# A nanobody against a RelE/ParE family toxin

We began with a 115-residue nanobody whose three binding loops lay across the strands and adjoining loops of its target, a RelE/ParE family toxin from a type II toxin-antitoxin system of Bacillota. Every structure and outcome here reflected a computer prediction of the interface, not a laboratory measurement.

Target sequence: MKVLVDQSVFLFLKENKISISKEIKEIISSLKNFPKMYPRIANDDSIRHFFIKNIEFGYMIDEDKIIIADCKFTKSNKTLKIKRYLNKLTNR

Starting binder: QLQLVESGGGLVQAGGSMRLSCAASRNTENYYMGWHRQAPGKQRELVAKILYSSTDYADSVKGRFTISRDNTKNTVYLQMNSLKVEDTAVYYCAAYRRFRGETYWGQGTQVTVSS

Predicted starting complex, target first:
């Protein structure tokens, strides 16, 4: 099965200076053999998701191909980073 | 900001056909694009949606309506065949990116099916 990555994913990683190309390659290889290995985001959603570090990736199975369509920082991880920073400033 | 403008609505006889268009102000290739409709006194309901080549339809329109897109024109279409009086509604175009949280709506176009 062919795996395509939307340009918005590459731009996100570049703009945020994120280096996860090894991790992405390993997941792409797994998806080629097991397209449904990760759960759907929600009951009626065609989009499935997986995580690498604090980044959520959305993908879908579209006919005979897999499209990694978008990604974002997880809200909880961004909140935790801010909370940890604030905690370091206030802890003794 | 994303703007959506519907066109193609109007009056049509039952059993007839009509094509709606939704022009987007910029590229929507990785958006869910959808058509919703709202009949008087009813809640707005999903009619059809498309993401890349994957399409989905409400049971009430399956086999009669076809959603399609032309990314070179930033336009989504709804071909409506075998129209019924119960298809009478305002039809709204919508655009949604799962990870961005916002849904954009057009202003709607009236479809009236007369018997």
């Amino acid at each position: 099965m062919k795996v395509l990555v939307d340009q918005s994913v590459f731009l996100f990683l570049k703009e945020n200076k994120i280096s996860i190309s090894k991790e992405i390659k390993e997941i792409i290889s797994s998806l080629k053999n097991f397209p449904k290995m990760y759960p759907r985001i929600a009951n009626d959603d065609s989009i499935r998701h997986f995580f690498i570090k604090n980044i959520e990736f959305g993908y879908m199975i579209d006919e005979d191909k897999i499209i990694i369509a978008d990604c974002k920082f997880t809200k909880s991880n961004k909140t935790l980073k801010i909370k940890r920073y604030l905690n370091k400033l206030t802890n003794r | 900001q994303l703007q959506l403008v519907e066109s193609g609505g109007g009056l049509v006889q039952a059993g007839g056909s009509m094509r709606l268009s939704c022009a987007a102000s910029r590229n929507t290739e990785n958006y869910y694009m959808g058509w919703h409709r709202q009949a008087p006194g009813k809640q707005r309901e999903l009619v059809a949606k498309i993401l890349y080549s994957s399409t989905d339809y409400a049971d009430s329109v399956k086999g009669r309506f076809t959603i399609s897109r032309d990314n070179t024109k930033n336009t989504v279409y709804l071909q409506m065949n075998s129209l019924k009086v119960e298809d009478t509604a305002v039809y709204y175009c919508a655009a949604y990116r799962r990870f961005r949280g916002e849904t954009y709506w057009g202003q709607g176009t009236q479809v009236t099916v007369s018997s």

Numbering ran sequentially along each chain, with no antibody scheme. In the binder's CDR1, Tyr32 touched target Asp45 and Ile47. In CDR2, Leu51 and Tyr52 covered a nonpolar patch around target Met60. In CDR3, Phe99 lay across the strands, while Arg97, Arg98 and Arg100 paired with target aspartates. Each mutant was compared with the best binder up to that point, its parent.

## CDR2 and CDR3 across the strands

Given Leu51Phe and Tyr52Met, the binder was predicted to bind far worse. Leu51 had rested against target Ile47 and Met60, and Tyr52 against Met60 and Ile67, with a hydrogen bond to Asp6. The mutant could not be placed reliably, and the two mutations' effects could not be separated.

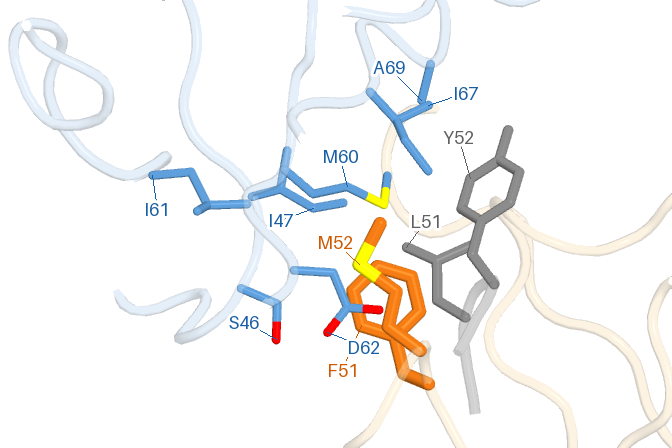
Leu51Phe and Tyr52Met near target Ile47, Met60 and Ile67, with old side chains gray, new ones orange and target residues blue. Only one of the repeated predictions is pictured each time, with dashes for its possible hydrogen bonds; the discussion ignores those that don't recur across predictions.

The Arg98Ser form gripped far less tightly in the model. Arginine had lain against target Ile41 and Ile47 and formed a salt bridge with Asp45. No dependable pose emerged, plausibly because serine offered neither the reach nor the charge.

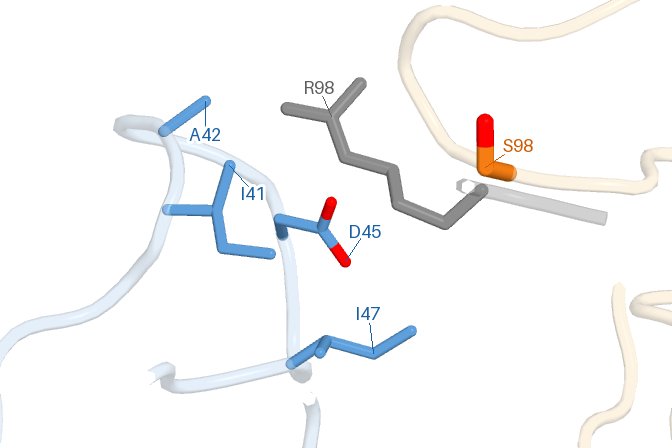
Arg98Ser, overlaid on the parent's pose, near target Ile41, Asp45 and Ile47.

Once Phe99His and Arg100Ser went in, predicted binding was far looser. Phe99 had covered target Ile41, Glu56 to Gly58 and Asp70 to Lys72, while Arg100 had paired with Asp70 and hydrogen-bonded to the Cys71 backbone. With a more polar ring and one less positive charge, the mutant found no convincing position.

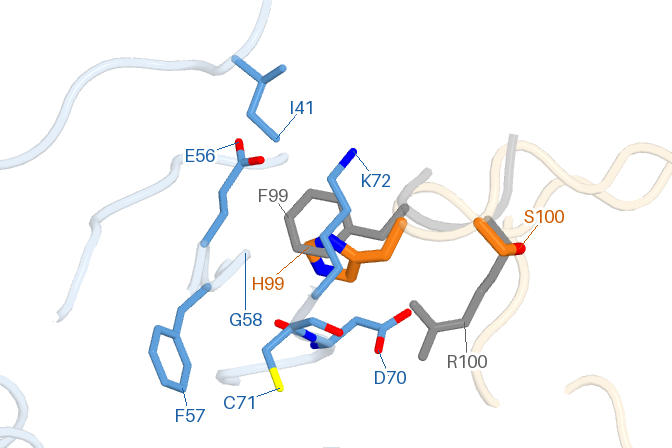
Phe99His and Arg100Ser, overlaid on the parent's pose, near target Phe57, Asp70 and Cys71.

With Tyr52Lys, the binder was expected to bind far worse. Its placement became uncertain, perhaps because a flexible, charged side chain was a poor substitute for a ring against nonpolar target Met60 and Ile67.

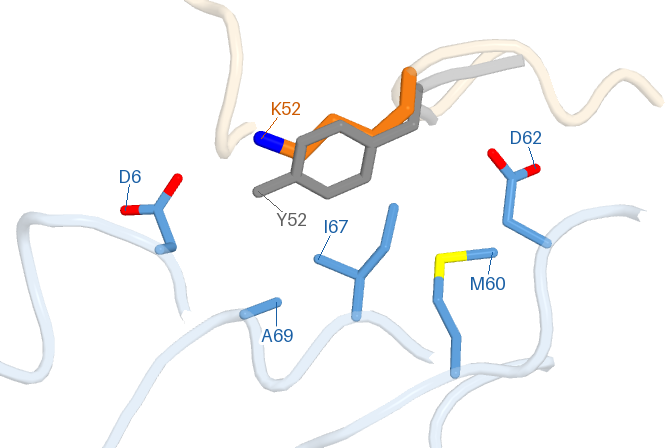
Tyr52Lys, overlaid on the parent's pose, near target Asp6, Met60 and Ile67.

## Around target Asp6 and Asp62

The Glu29Asn mutant had a far tighter predicted grip and became the parent. Glutamate had made no steady contact, and asparagine only grazed target Asp6. Elsewhere, binder Asn30 gained a hydrogen bond to the target's Ala69 backbone, and binder Tyr32 gained one to Ser46. Removing a negative charge near an aspartate may have let CDR1 settle.

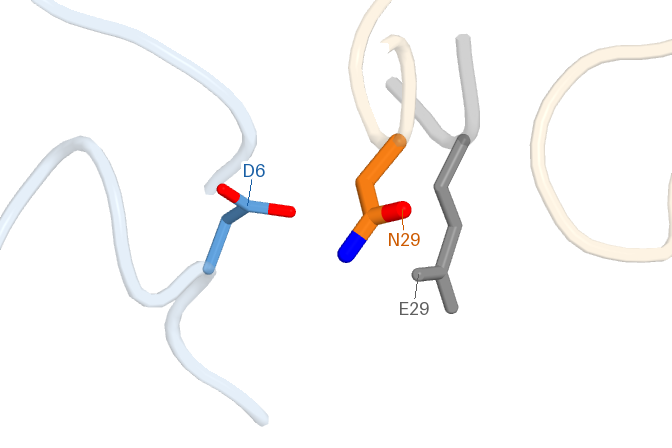
Glu29Asn beside target Asp6.

After Tyr52Gly and Arg97Tyr, modelled binding was far weaker, with no trustworthy pose. The pair removed both the ring on target Met60, Ile67 and Ala69 and a salt bridge to Asp70, and either loss could have mattered.

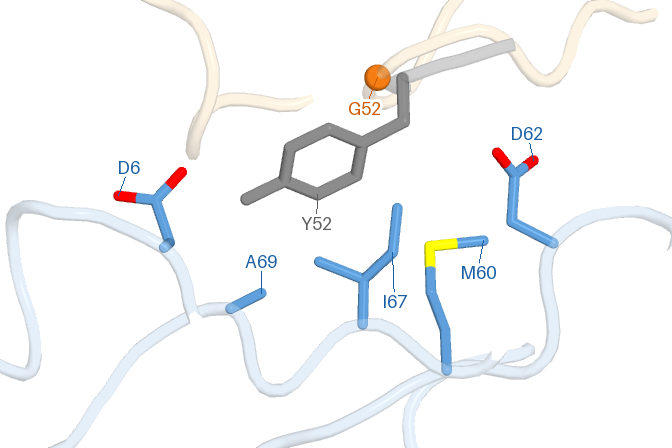
Tyr52Gly, overlaid on the parent's pose, near target Met60, Ile67 and Ala69.

Given Ser54Arg, the binder was predicted to bind about as before, so the parent stayed. The serine's backbone had hydrogen-bonded to target Asp62, whereas arginine leaned on Met60 and bonded to the Ile61 backbone. It looked like an even trade.

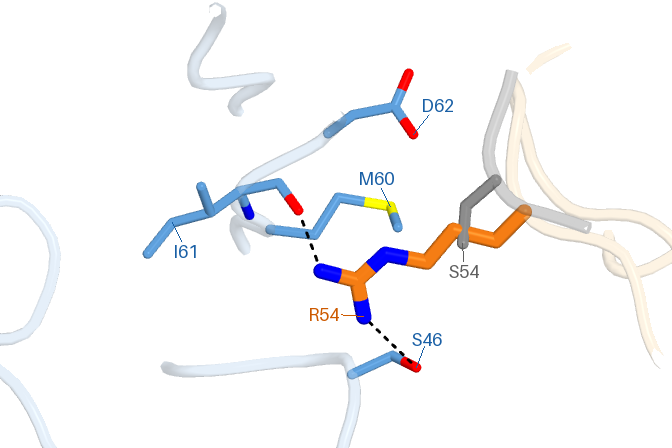
Ser54Arg near target Met60, Ile61 and Asp62.

The form with Asn29Ile and Ser53Gly held on far less tightly in the prediction. Isoleucine still only brushed target Asp6, but glycine gave up serine's hydrogen bonds to Asp62 and its contact with Glu63. The binder shifted, its Asn30 losing packing against target Ala69 and its Tyr52 losing the bond to Asp6. A loosened CDR2 was one possible cause, though neither mutation was isolated.

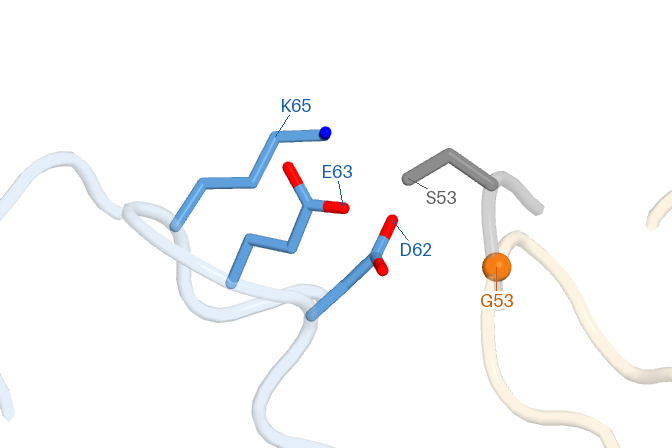
Ser53Gly near target Asp62, Glu63 and Lys65.

Once Ser54Arg and Glu102Gln were combined, computed binding tightened, and both were carried forward. Arg54 again traded target Asp62 for Met60 and Ile61, now also bonding to Ser46. Binder Tyr32 moved its hydrogen bond from target Ser46 to Asp44, and binder Arg98 moved its salt bridge from Asp45 to Asp44. Since Ser54Arg alone had changed little, the gain pointed to Glu102Gln, by itself or with Arg54. Position 102 made no steady contact in either form, but shedding a negative charge may have suited this acidic surface.

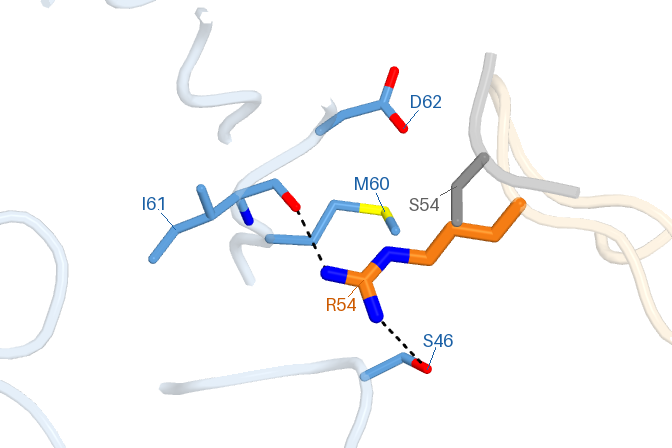
Ser54Arg near target Ser46, Met60 and Ile61.

## The acidic loops and their nonpolar neighbours

With Leu51Phe and Arg98Gly, the binder was expected to bind far worse. Phenylalanine kept target Met60 and added Ile47. Glycine made a backbone hydrogen bond to target Asn43 but lost arginine's packing on Ile41 and Ile47 and its salt bridge to Asp44. Those losses may have outweighed the additions.

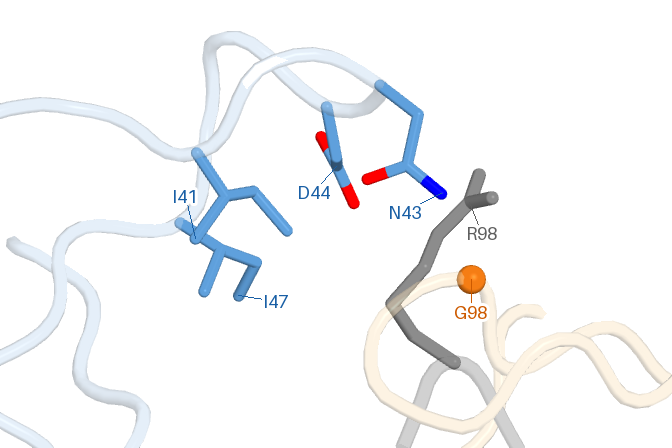
Arg98Gly near target Ile41, Asn43, Asp44 and Ile47.

The Arg98His form gripped less tightly in the model. Histidine still touched target Ile41 and Ile47 but no longer engaged Asp44, which suggested that packing supplied only part of arginine's value.

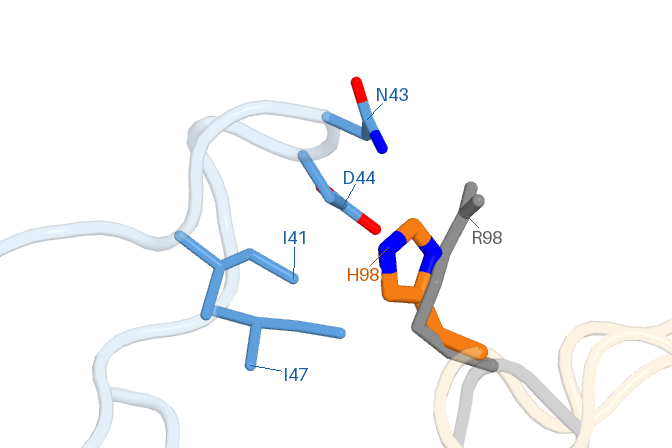
Arg98His near target Ile41, Asp44 and Ile47.

Once Ser53Gly and Arg97Leu were introduced, predicted binding was far looser. Ser53 had hydrogen-bonded to target Asp62, and Arg97 had paired with Asp70. Neither replacement had a polar side chain to offer, and the binder's position was left unresolved.

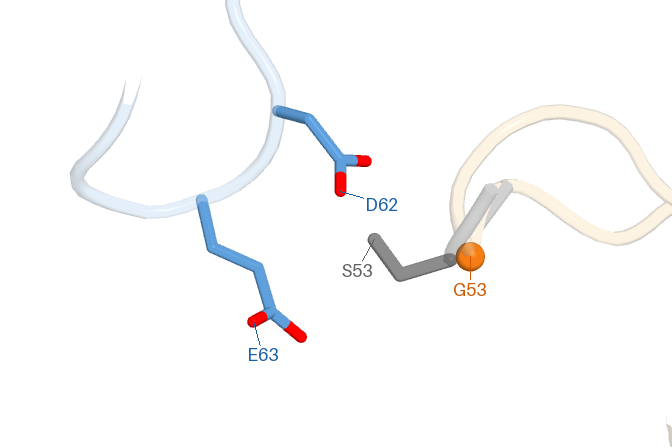
Ser53Gly, overlaid on the parent's pose, near target Asp62 and Glu63.

Given Ser53Gly and Arg54Ser, the binder was computed to bind far worse. Hydrogen bonds to target Asp62, Ser46 and Ile61 gave way to glancing contacts with Asp62 and Met60. Serine had served about as well as arginine at position 54 earlier, so suspicion fell on the glycine, without proof.

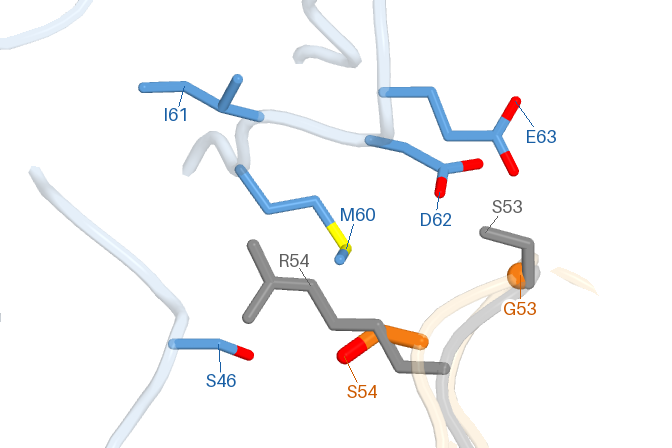
Ser53Gly and Arg54Ser near target Ser46, Met60 and Asp62.

The Tyr52Asn mutant had a far weaker predicted grip and no reliable placement. Asparagine could form hydrogen bonds, but it was probably too small to cover target Met60, Ile67 and Ala69 while reaching Asp6, as tyrosine had.

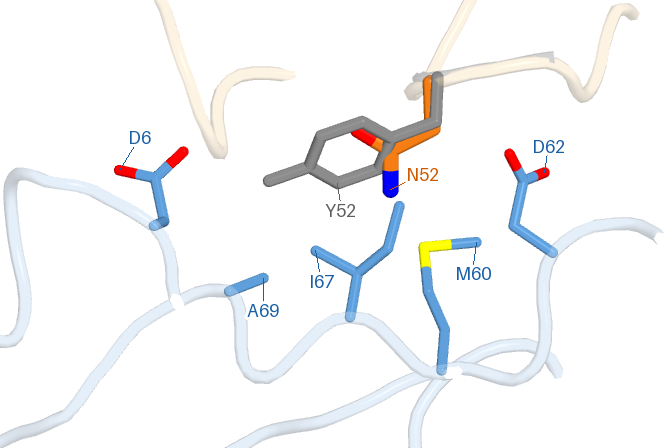
Tyr52Asn, overlaid on the parent's pose, near target Asp6, Met60 and Ile67.

## The strand surface around target Gly58 and Asp70

After Arg98Gly and Phe99Met, modelled binding was far looser. The mutations removed a salt bridge to target Asp44 and replaced the ring over Gly58 and Asp70 with a flexible chain. Without a credible pose, methionine's own effect remained unknown.

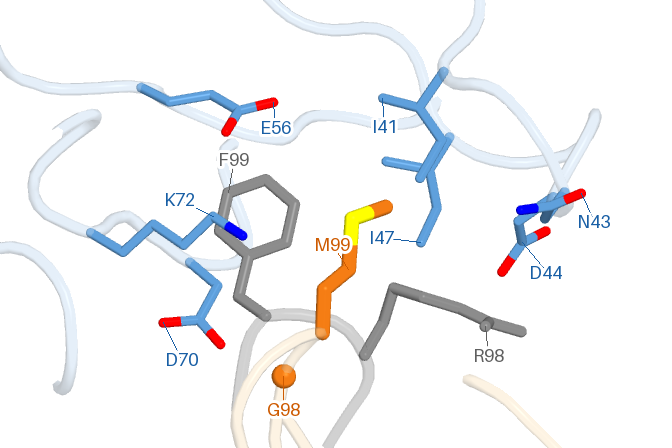
Arg98Gly and Phe99Met, overlaid on the parent's pose, near target Ile41, Asp44 and Asp70.

With Ser53Asn and Arg100Tyr, the binder was expected to bind far worse. Ser53 had held target Asp62, and Arg100 had held Asp70 and the Cys71 backbone. Extra bulk at the first site or lost charge at the second might have been responsible, but the pose was too uncertain to say.

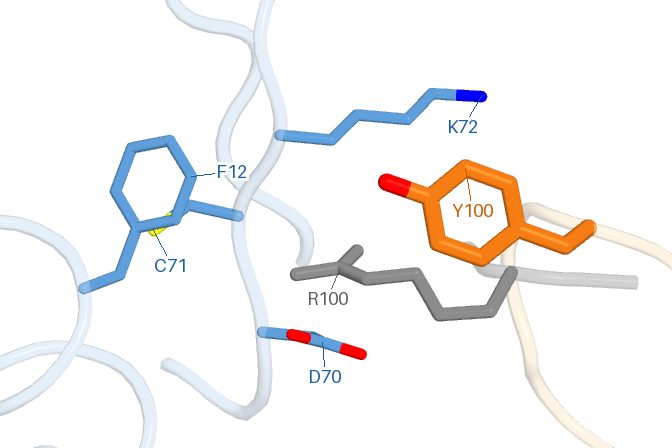
Arg100Tyr, overlaid on the parent's pose, near target Asp70, Cys71 and Lys72.

The form with Arg54Ser and Phe99Leu gripped more tightly in the prediction and became the parent. Ser54 recovered its backbone bond to target Asp62, and leucine covered the same strand residues as phenylalanine. Binder Arg98 regained its salt bridge to target Asp45, and binder Tyr32 returned to Ile47 while losing Asp44. Binder Asn30 lost some packing. Leucine may have fitted more comfortably, but it was never tried alone.

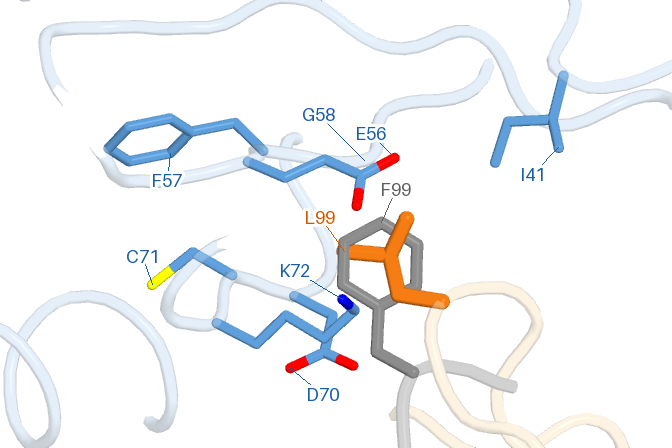
Phe99Leu near target Phe57, Gly58, Asp70 and Lys72.

Once Arg97Tyr went in, predicted binding was far weaker, and no clear pose remained. In this parent, arginine only skimmed target Asp70, so the contacts did not explain so large a loss.

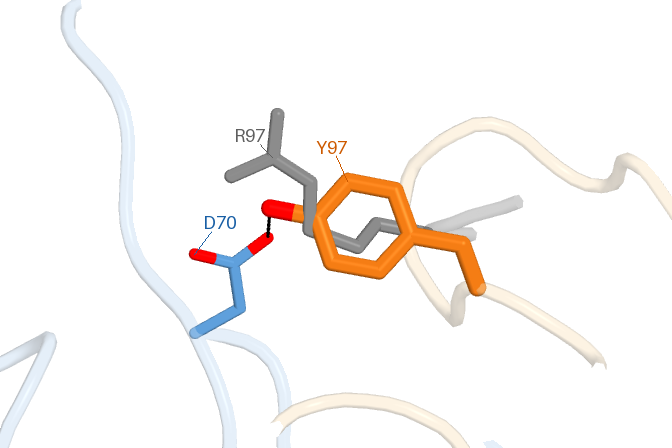
Arg97Tyr beside target Asp70.

Given Tyr52Phe and Arg98Tyr, the binder was predicted to bind far worse. Phe52 kept the nonpolar contacts but lacked the hydroxyl that had bonded to target Asp6. Tyr98 kept target Ile41 and Ile47 and reached Gly58 and Asp70, but gave up the Asp45 salt bridge. Packing and new bonds, including one to the Gly58 backbone, apparently did not compensate.

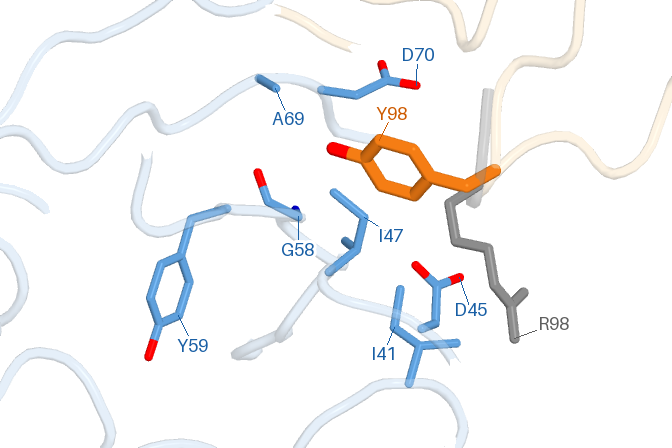
Arg98Tyr near target Asp45, Ile47, Gly58 and Asp70.

## The whole interface

The best design of the series differed from the start by Glu29Asn, Phe99Leu and Glu102Gln. It was predicted to bind far better than the start, with a confidently modelled interface.

Final binder: QLQLVESGGGLVQAGGSMRLSCAASRNTNNYYMGWHRQAPGKQRELVAKILYSSTDYADSVKGRFTISRDNTKNTVYLQMNSLKVEDTAVYYCAAYRRLRGQTYWGQGTQVTVSS

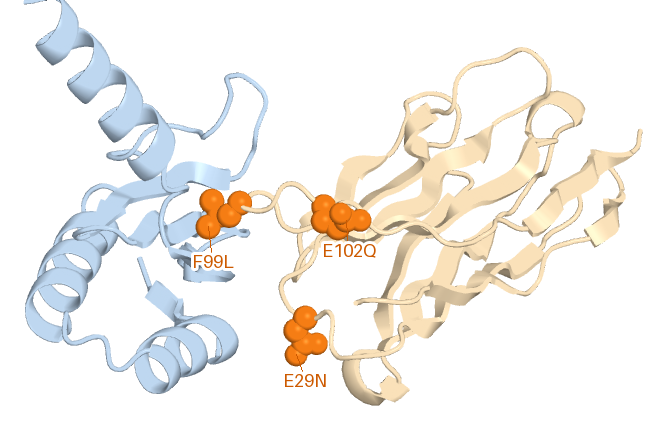
The final complex, with the target pale blue, the binder pale orange and side chains that differ from the start as orange spheres.

So what did this target want? The predictions favored nonpolar packing on its strands, surrounded by partners for its aspartates. In the binder's CDR2, that meant Tyr52, with a ring for target Met60 and Ile67 and a hydroxyl for Asp6, and a small hydrogen-bonding Ser53 for Asp62. In CDR3, it meant Arg98 reaching the target's acidic loop, a nonpolar residue such as leucine at 99, and Arg97 and Arg100 near target Asp70, although positions 53, 99 and 100 were changed only in pairs.

Binder position 54 accepted serine or arginine, and neutral amides were preferred to glutamate at 29 and 102. The predictions argued against replacing Tyr52, putting glycine at 53, or giving up the arginines at 97, 98 and 100.